Tuning a helical minibinder against bacterial HU

The surface this binder covers runs from the target's N-terminus and neighbouring helices, across a strand face rich in phenylalanine, to the C-terminal helix, with an arginine-bearing arm to one side. The target is a bacterial DNA-binding protein of the HU family. All structures and binding effects described here are computed by a structure prediction model, not measured in a laboratory.

Target sequence: MNKSELINHIAASAGISKTQATAALQAVETGVIDTLANGGQVALTGFGTFKVTERAARTGRNPKTGEALQIAASKVPTFKAGKGLKDAVNG

Starting binder, 69 residues: SSETKKRIAKATSDALTQLLADIIDVIKAAKGGESSDDSRKKLRSIEDDFADRMELISAAALASDDDDG

Modelled complex:
Amino acid sequence: MNKSELINHIAASAGISKTQATAALQAVETGVIDTLANGGQVALTGFGTFKVTERAARTGRNPKTGEALQIAASKVPTFKAGKGLKDAVNG
Amino acid sequence: SSETKKRIAKATSDALTQLLADIIDVIKAAKGGESSDDSRKKLRSIEDDFADRMELISAAALASDDDDG
Repeated sequence: MNKSELINHIAASAGISKTQATAALQAVETGVIDTLANGGQVALTGFGTFKVTERAARTGRNPKTGEALQIAASKVPTFKAGKGLKDAVNG
Repeated sequence: SSETKKRIAKATSDALTQLLADIIDVIKAAKGGESSDDSRKKLRSIEDDFADRMELISAAALASDDDDG
């Protein structure tokens, strides 16, 4: 599914125009990004949670030389599926 | 620069849009008879792909914002 198909899906499902669905999608995306940038979380109960997760420093290998490569720890925006979403895919 | 910030904003929007679109596709496939094991694997891949994309976007934003303080 691409962005246009997602917008059409939102519009049809919510009974709103494509223009309204576009604005709603943009508002959701902006809200998530701004909240995570301020150190918060976006918890959509029954769907999932957007949060910042710390990725640990790790040792990889350079595939060309085989030498150990150190990858620094970082903070990364992530999504974790909630129980409702997991239940929907399990049937 | 202004062009870099636009690229970061678009990449962020695209990552979130793709996450949501992929979740809907997983739900539709599960309702259409795809196995629970395949659906769980796809959901895990969607989570990992989002985290990987956001890691790259965050790295690009930091490289761009170092000059801004």

The binder engages through two helices. In the first, Leu16, Leu19, Leu20 and Ile23 cover target Phe47, Phe50 and Phe79. In the second, Leu43 meets the target's C-terminal helix, while Asp52 and Glu55 pair with target Arg55. Each variant is made from, and compared with, the best design so far, called the template.

The first variant is S13R/D38E/R44K. Binder Ser13 hydrogen-bonds to target Glu29, while Asp38 and Arg44 on the binder's second helix make no steady contact. Predicted binding is essentially unchanged, and the starting design remains the template. Arg13 rests against Glu29 without the hydrogen bond, Glu38 stays free, and Lys44 sits near the like charge of target Lys80. The changes may be individually neutral or may cancel.

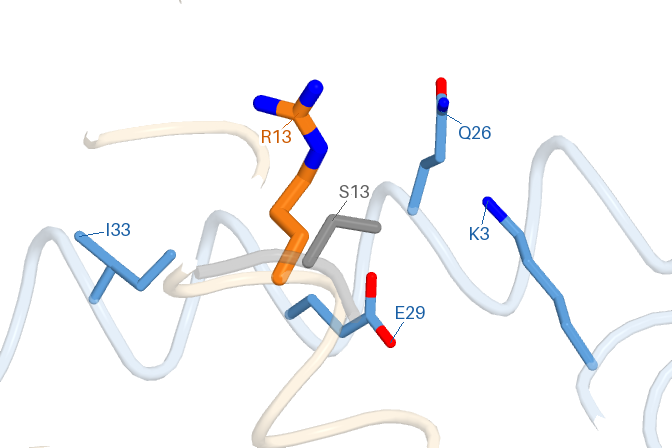
S13R, with the old side chain in gray, the new one in orange, and target Lys3, Gln26, Glu29 and Ile33 in blue. Only one of the repeated predictions is pictured each time, with dashes for its possible hydrogen bonds; the description keeps to bonds found in a majority of the models.

S13R/A21I/A30R again replaces the serine bonded to Glu29, along with first-helix alanines that touch target Met1 and Val89. Predicted binding is stronger, and this becomes the template. Arg13 lies against target Gln26 and Glu29, Ile21 reaches Met1, Asn2 and Leu6, and Arg30 hydrogen-bonds to the backbone of Val89 and Asn90. The longer side chains probably collect contacts beyond an alanine's reach, though no single change can take the credit.

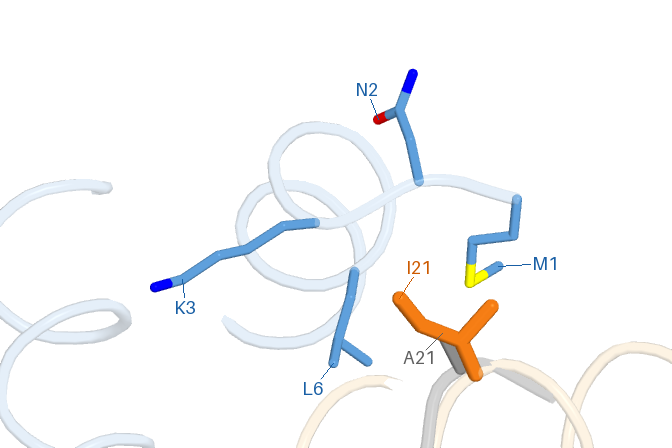
A21I beside target Met1, Asn2, Lys3 and Leu6.

In I27V/L62K, the first-helix isoleucine touches target Leu85 and Ala88, and the second-helix leucine has no lasting partner on the target. The calculation favors the pair, and both are carried forward. Val27 keeps only Ala88, Lys62 stays off the interface, and binder Arg30 loses its bond to Asn90. These contacts do not explain the gain.

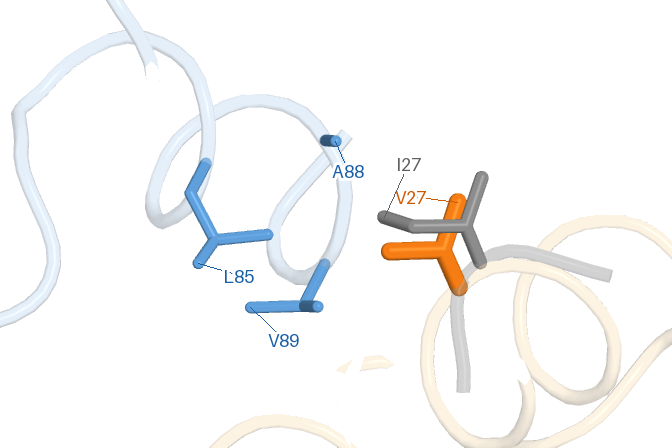
I27V with target Leu85, Ala88 and Val89.

L43Y replaces the second-helix leucine nestled among target Ala81, Leu85, Lys86 and Val89. Predicted binding is much weaker. The tyrosine hydrogen-bonds to the Ala81 backbone but gives up Lys86, while binder Ser39 comes off Val89 and binder Glu47 off Phe79. The ring is probably too bulky to fit without disturbing its neighbours.

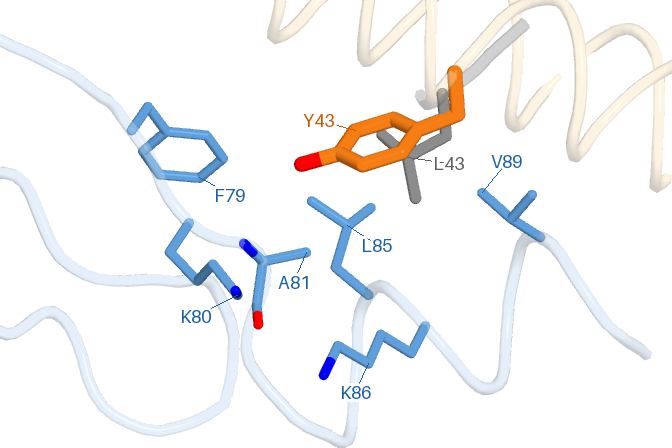
L43Y among target Phe79, Lys80, Ala81, Leu85, Lys86 and Val89.

R13K/R30D/R40P exchanges three binder arginines: Arg13 lies on target Gln26 and Glu29, Arg30 bonds to the Val89 backbone, and Arg40 grazes Val89 and Asn90. The calculation strongly disfavors it. Lys13 touches Glu29 and Ile33, Asp30 loses the backbone bond, and Pro40 only brushes Asn90. Binder Leu16, Thr17 and Val27 also lose contacts. An aspartate side chain cannot donate to a carbonyl, and proline may distort the second helix, so either could contribute.

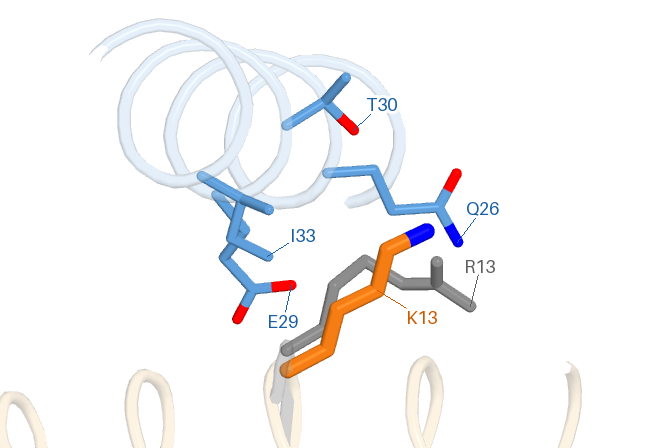
R13K near target Gln26, Glu29, Thr30 and Ile33.

M54F alters a second-helix methionine that rests on target Pro77. The result is much weaker predicted binding. Phe54 touches both Val76 and Pro77, and some contacts appear elsewhere, but binder Leu56 leaves target Ile71. The contacts hardly account for so large a drop, though a rigid ring may sit less easily against this strand than flexible methionine.

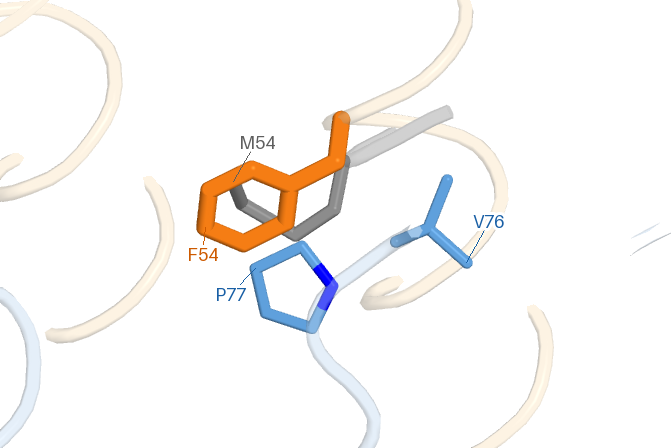
M54F against target Val76 and Pro77.

L43E puts an acid in place of the leucine that contacts target Ala81, Leu85, Lys86 and Val89. This change is heavily disfavored by the calculation. Glu43 retains only Ala81 and Val89, and a new salt bridge from binder Glu47 to target Lys80 does not compensate. The likely cost is stripping water from a carboxylate in a largely nonpolar site.

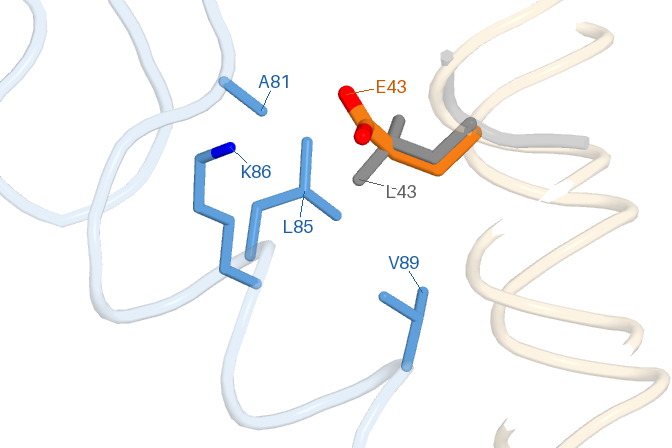
L43E with target Ala81, Leu85, Lys86 and Val89.

In V27I/S36H, the valine touches target Ala88, and the second-helix serine hydrogen-bonds to the backbone of Val89 and Asn90. Predicted binding weakens. Ile27 trades Ala88 for Leu85, His36 bonds to Asn90 alone, and binder Leu56 loses Ile71. A small hydroxyl may suit the end of the target helix better than an imidazole, but the two changes are not separated here.

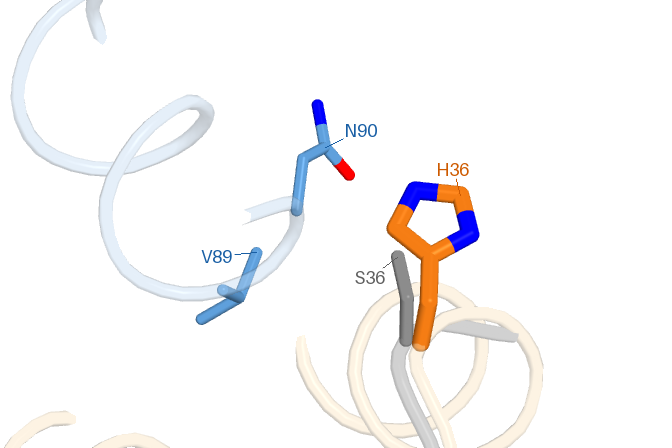
S36H beside target Val89 and Asn90.

L43S shortens the side chain lying between target Ala81, Leu85, Lys86 and Val89. Binding is predicted to be far weaker. Ser43 reaches only Val89. Binder Arg30 gains contacts near the target's C-terminus, but Val27 leaves Ala88, and distant Asp52 loses its salt bridges to target Arg55 and Arg58. Serine probably leaves the site underfilled and lets the binder shift.

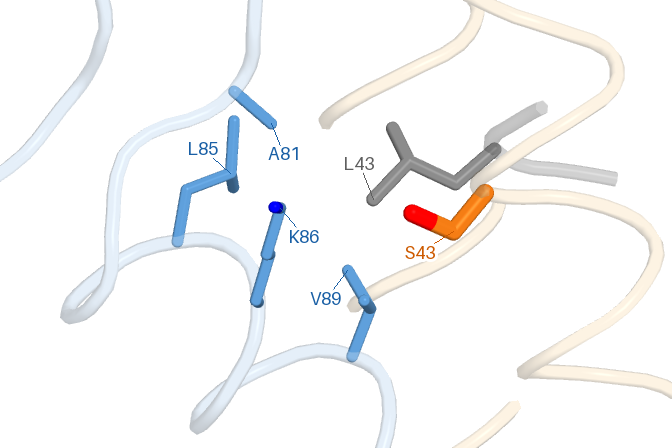
L43S amid target Ala81, Leu85, Lys86 and Val89.

V27M lengthens the first-helix residue that touches target Ala88. The calculation disfavors it. Met27 spans Leu85 and Ala88, and binder Ala59 picks up target Ile71, so lost contact is not the explanation. The space between the helices may simply suit a smaller residue.

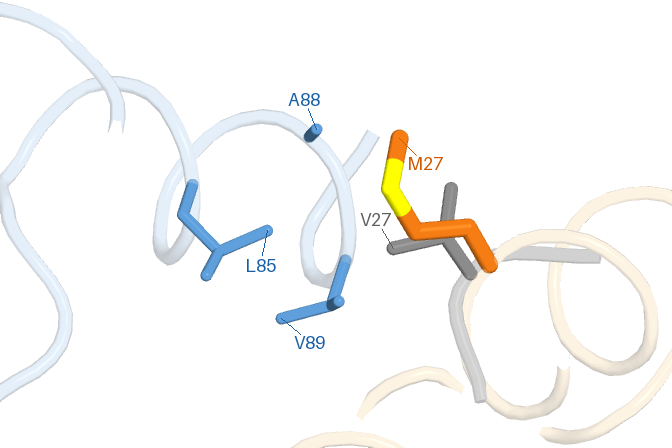
V27M facing target Leu85, Ala88 and Val89.

S36Y/L43I/E55Y runs along the second helix. Ser36 bonds to the backbone of target Val89 and Asn90, Leu43 fills the site beside Leu85, and Glu55 pairs with Arg55 and Arg58 while touching Ile71 and Val76. Predicted binding is weaker than the template's. Tyr36 keeps its neighbours without the hydrogen bonds, and Ile43 holds only Val89. Tyr55 lies on target Leu69, Ile71, Ser74 and Val76 and bonds to the Ala72 backbone, but forfeits the salt bridges. New contacts here and elsewhere apparently fail to repay the combined losses.

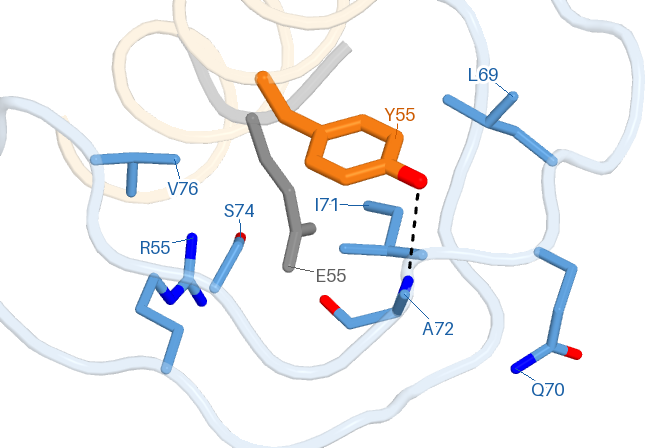
E55Y with target Arg55, Leu69, Gln70, Ile71, Ala72, Ser74 and Val76.

V26S changes a first-helix valine that only skims target Val89. It is disfavored by the calculation. Ser26 makes the same marginal contact, so the interface offers no clear reason. Valine may help support the binder's own fold.

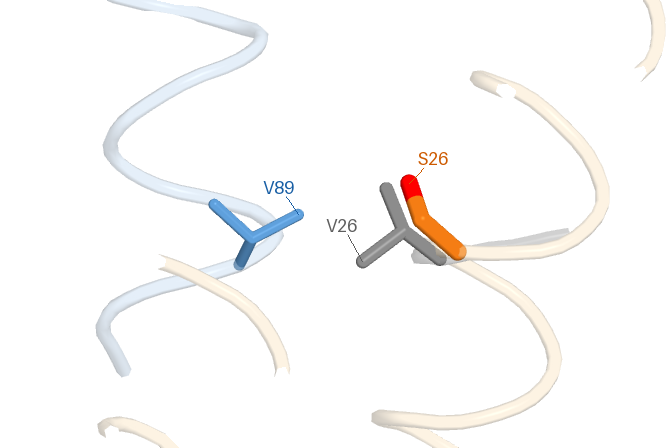
V26S next to target Val89.

L16V/I23D/R30L lies wholly in the first helix. Leu16 touches target Glu29, Ile33 and Phe50, Ile23 sits against Phe47, Phe79 and Leu85, and Arg30 bonds to the Val89 backbone. Predicted binding falls sharply. Val16 keeps only Phe50, Asp23 brings a charge among the same hydrophobic neighbours, and Leu30 touches Ala88 and Val89 without a hydrogen bond. Burying the aspartate is a plausible major cost, although all three changes could hurt.

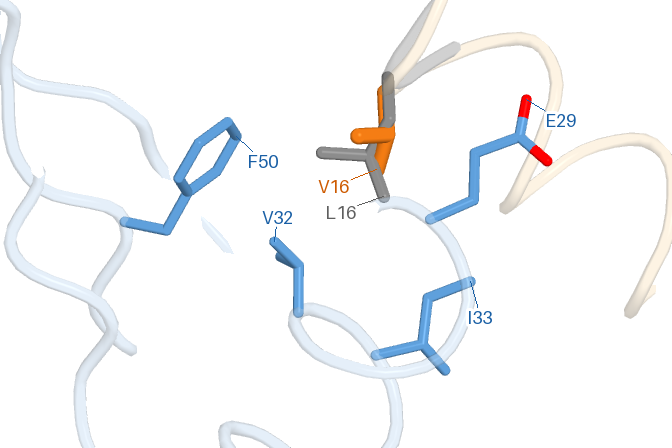
L16V with target Glu29, Val32, Ile33 and Phe50.

In D25E/V27I/E47I, Asp25 bonds to the backbone of target Met1, Val27 touches Ala88, and Glu47 lies along Phe79 and Lys80 while bonding to the Ala81 backbone. The calculation ranks this variant below the template. Glu25 preserves its bond and Ile27 again moves to Leu85. Ile47 keeps only Phe79, and binder Leu43 loses Ala81 and Lys86. Glutamate's backbone bond may help seat this stretch of the second helix.

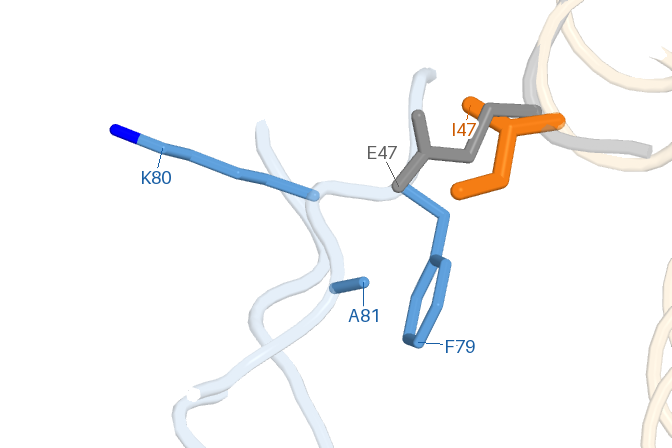
E47I alongside target Phe79, Lys80 and Ala81.

R13F/R30N/E47L replaces the arginine on target Gln26 and Glu29, the arginine bonded to the Val89 backbone, and the glutamate bonded to the Ala81 backbone. Predicted binding is far weaker. The model cannot place this binder reliably, so there are no new contacts to interpret. Changing several widely spaced polar contacts at once may leave its position poorly defined.

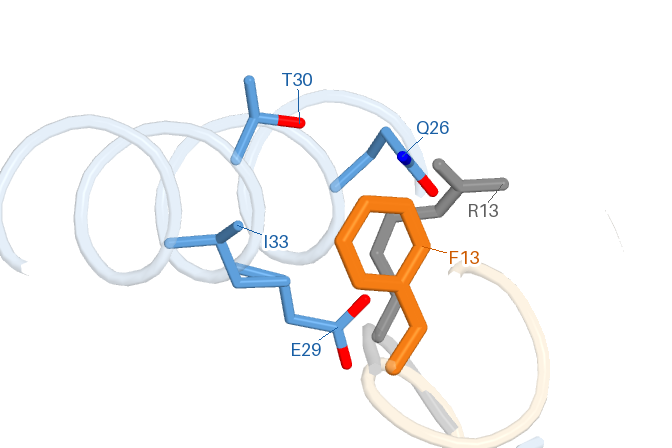
R13F with target Gln26, Glu29, Thr30 and Ile33.

T12R changes a first-helix threonine that rests on target Ile33. Predicted binding strengthens, and the variant becomes the template. Arg12 touches the same residue and gains no new partner. The benefit belongs to this change, but the contacts do not explain it; perhaps the long side chain covers Ile33 while supporting the helix better than threonine does.

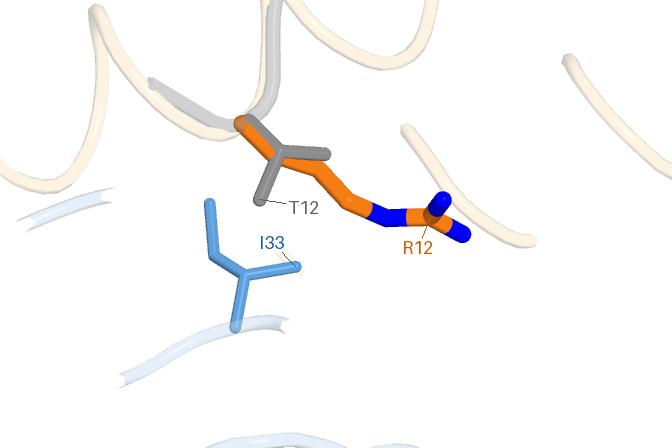
T12R against target Ile33.

The best design overall carries T12R/S13R/A21I/I27V/A30R/L62K. Its predicted binding is much stronger than that of the starting binder, and its interface is modelled with confidence.

Final sequence: SSETKKRIAKARRDALTQLLIDIIDVVKARKGGESSDDSRKKLRSIEDDFADRMELISAAAKASDDDDG

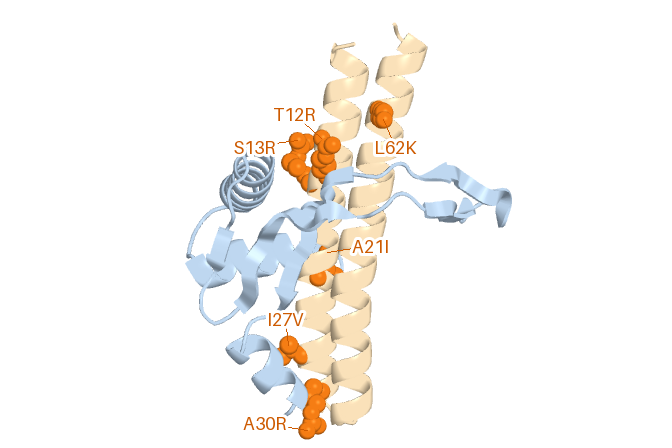
The whole final complex, with the target in pale blue, the binder in pale orange, and side chains that differ from the start as orange spheres.

Against this target, the predictions favor a hydrophobic centre with polar contacts around it. Binder Leu16, Leu19, Leu20, Ile23 and Phe50 cover the target's phenylalanines. Single changes give the clearest preferences: leucine at binder position 43 far over tyrosine, glutamate or serine, methionine at 54 far over phenylalanine, valine at 27 over methionine, valine at 26 over serine, and arginine at 12 over threonine.

At the edges, where the evidence comes from combined changes, the favored binder has Ile21 against the target's N-terminus, Arg30 and Ser36 hydrogen-bonding to the end of its C-terminal helix, and Glu47 bonding to the Ala81 backbone. Acids at binder positions 52 and 55 face target Arg55 and Arg58. The predictions disfavor variants that put charge in the hydrophobic sites, add bulk at 27, 43 or 54, place proline in the second helix, or strip away those backbone bonds. Extra contacts alone are a poor guide, since several larger side chains touch more of the target yet weaken predicted binding.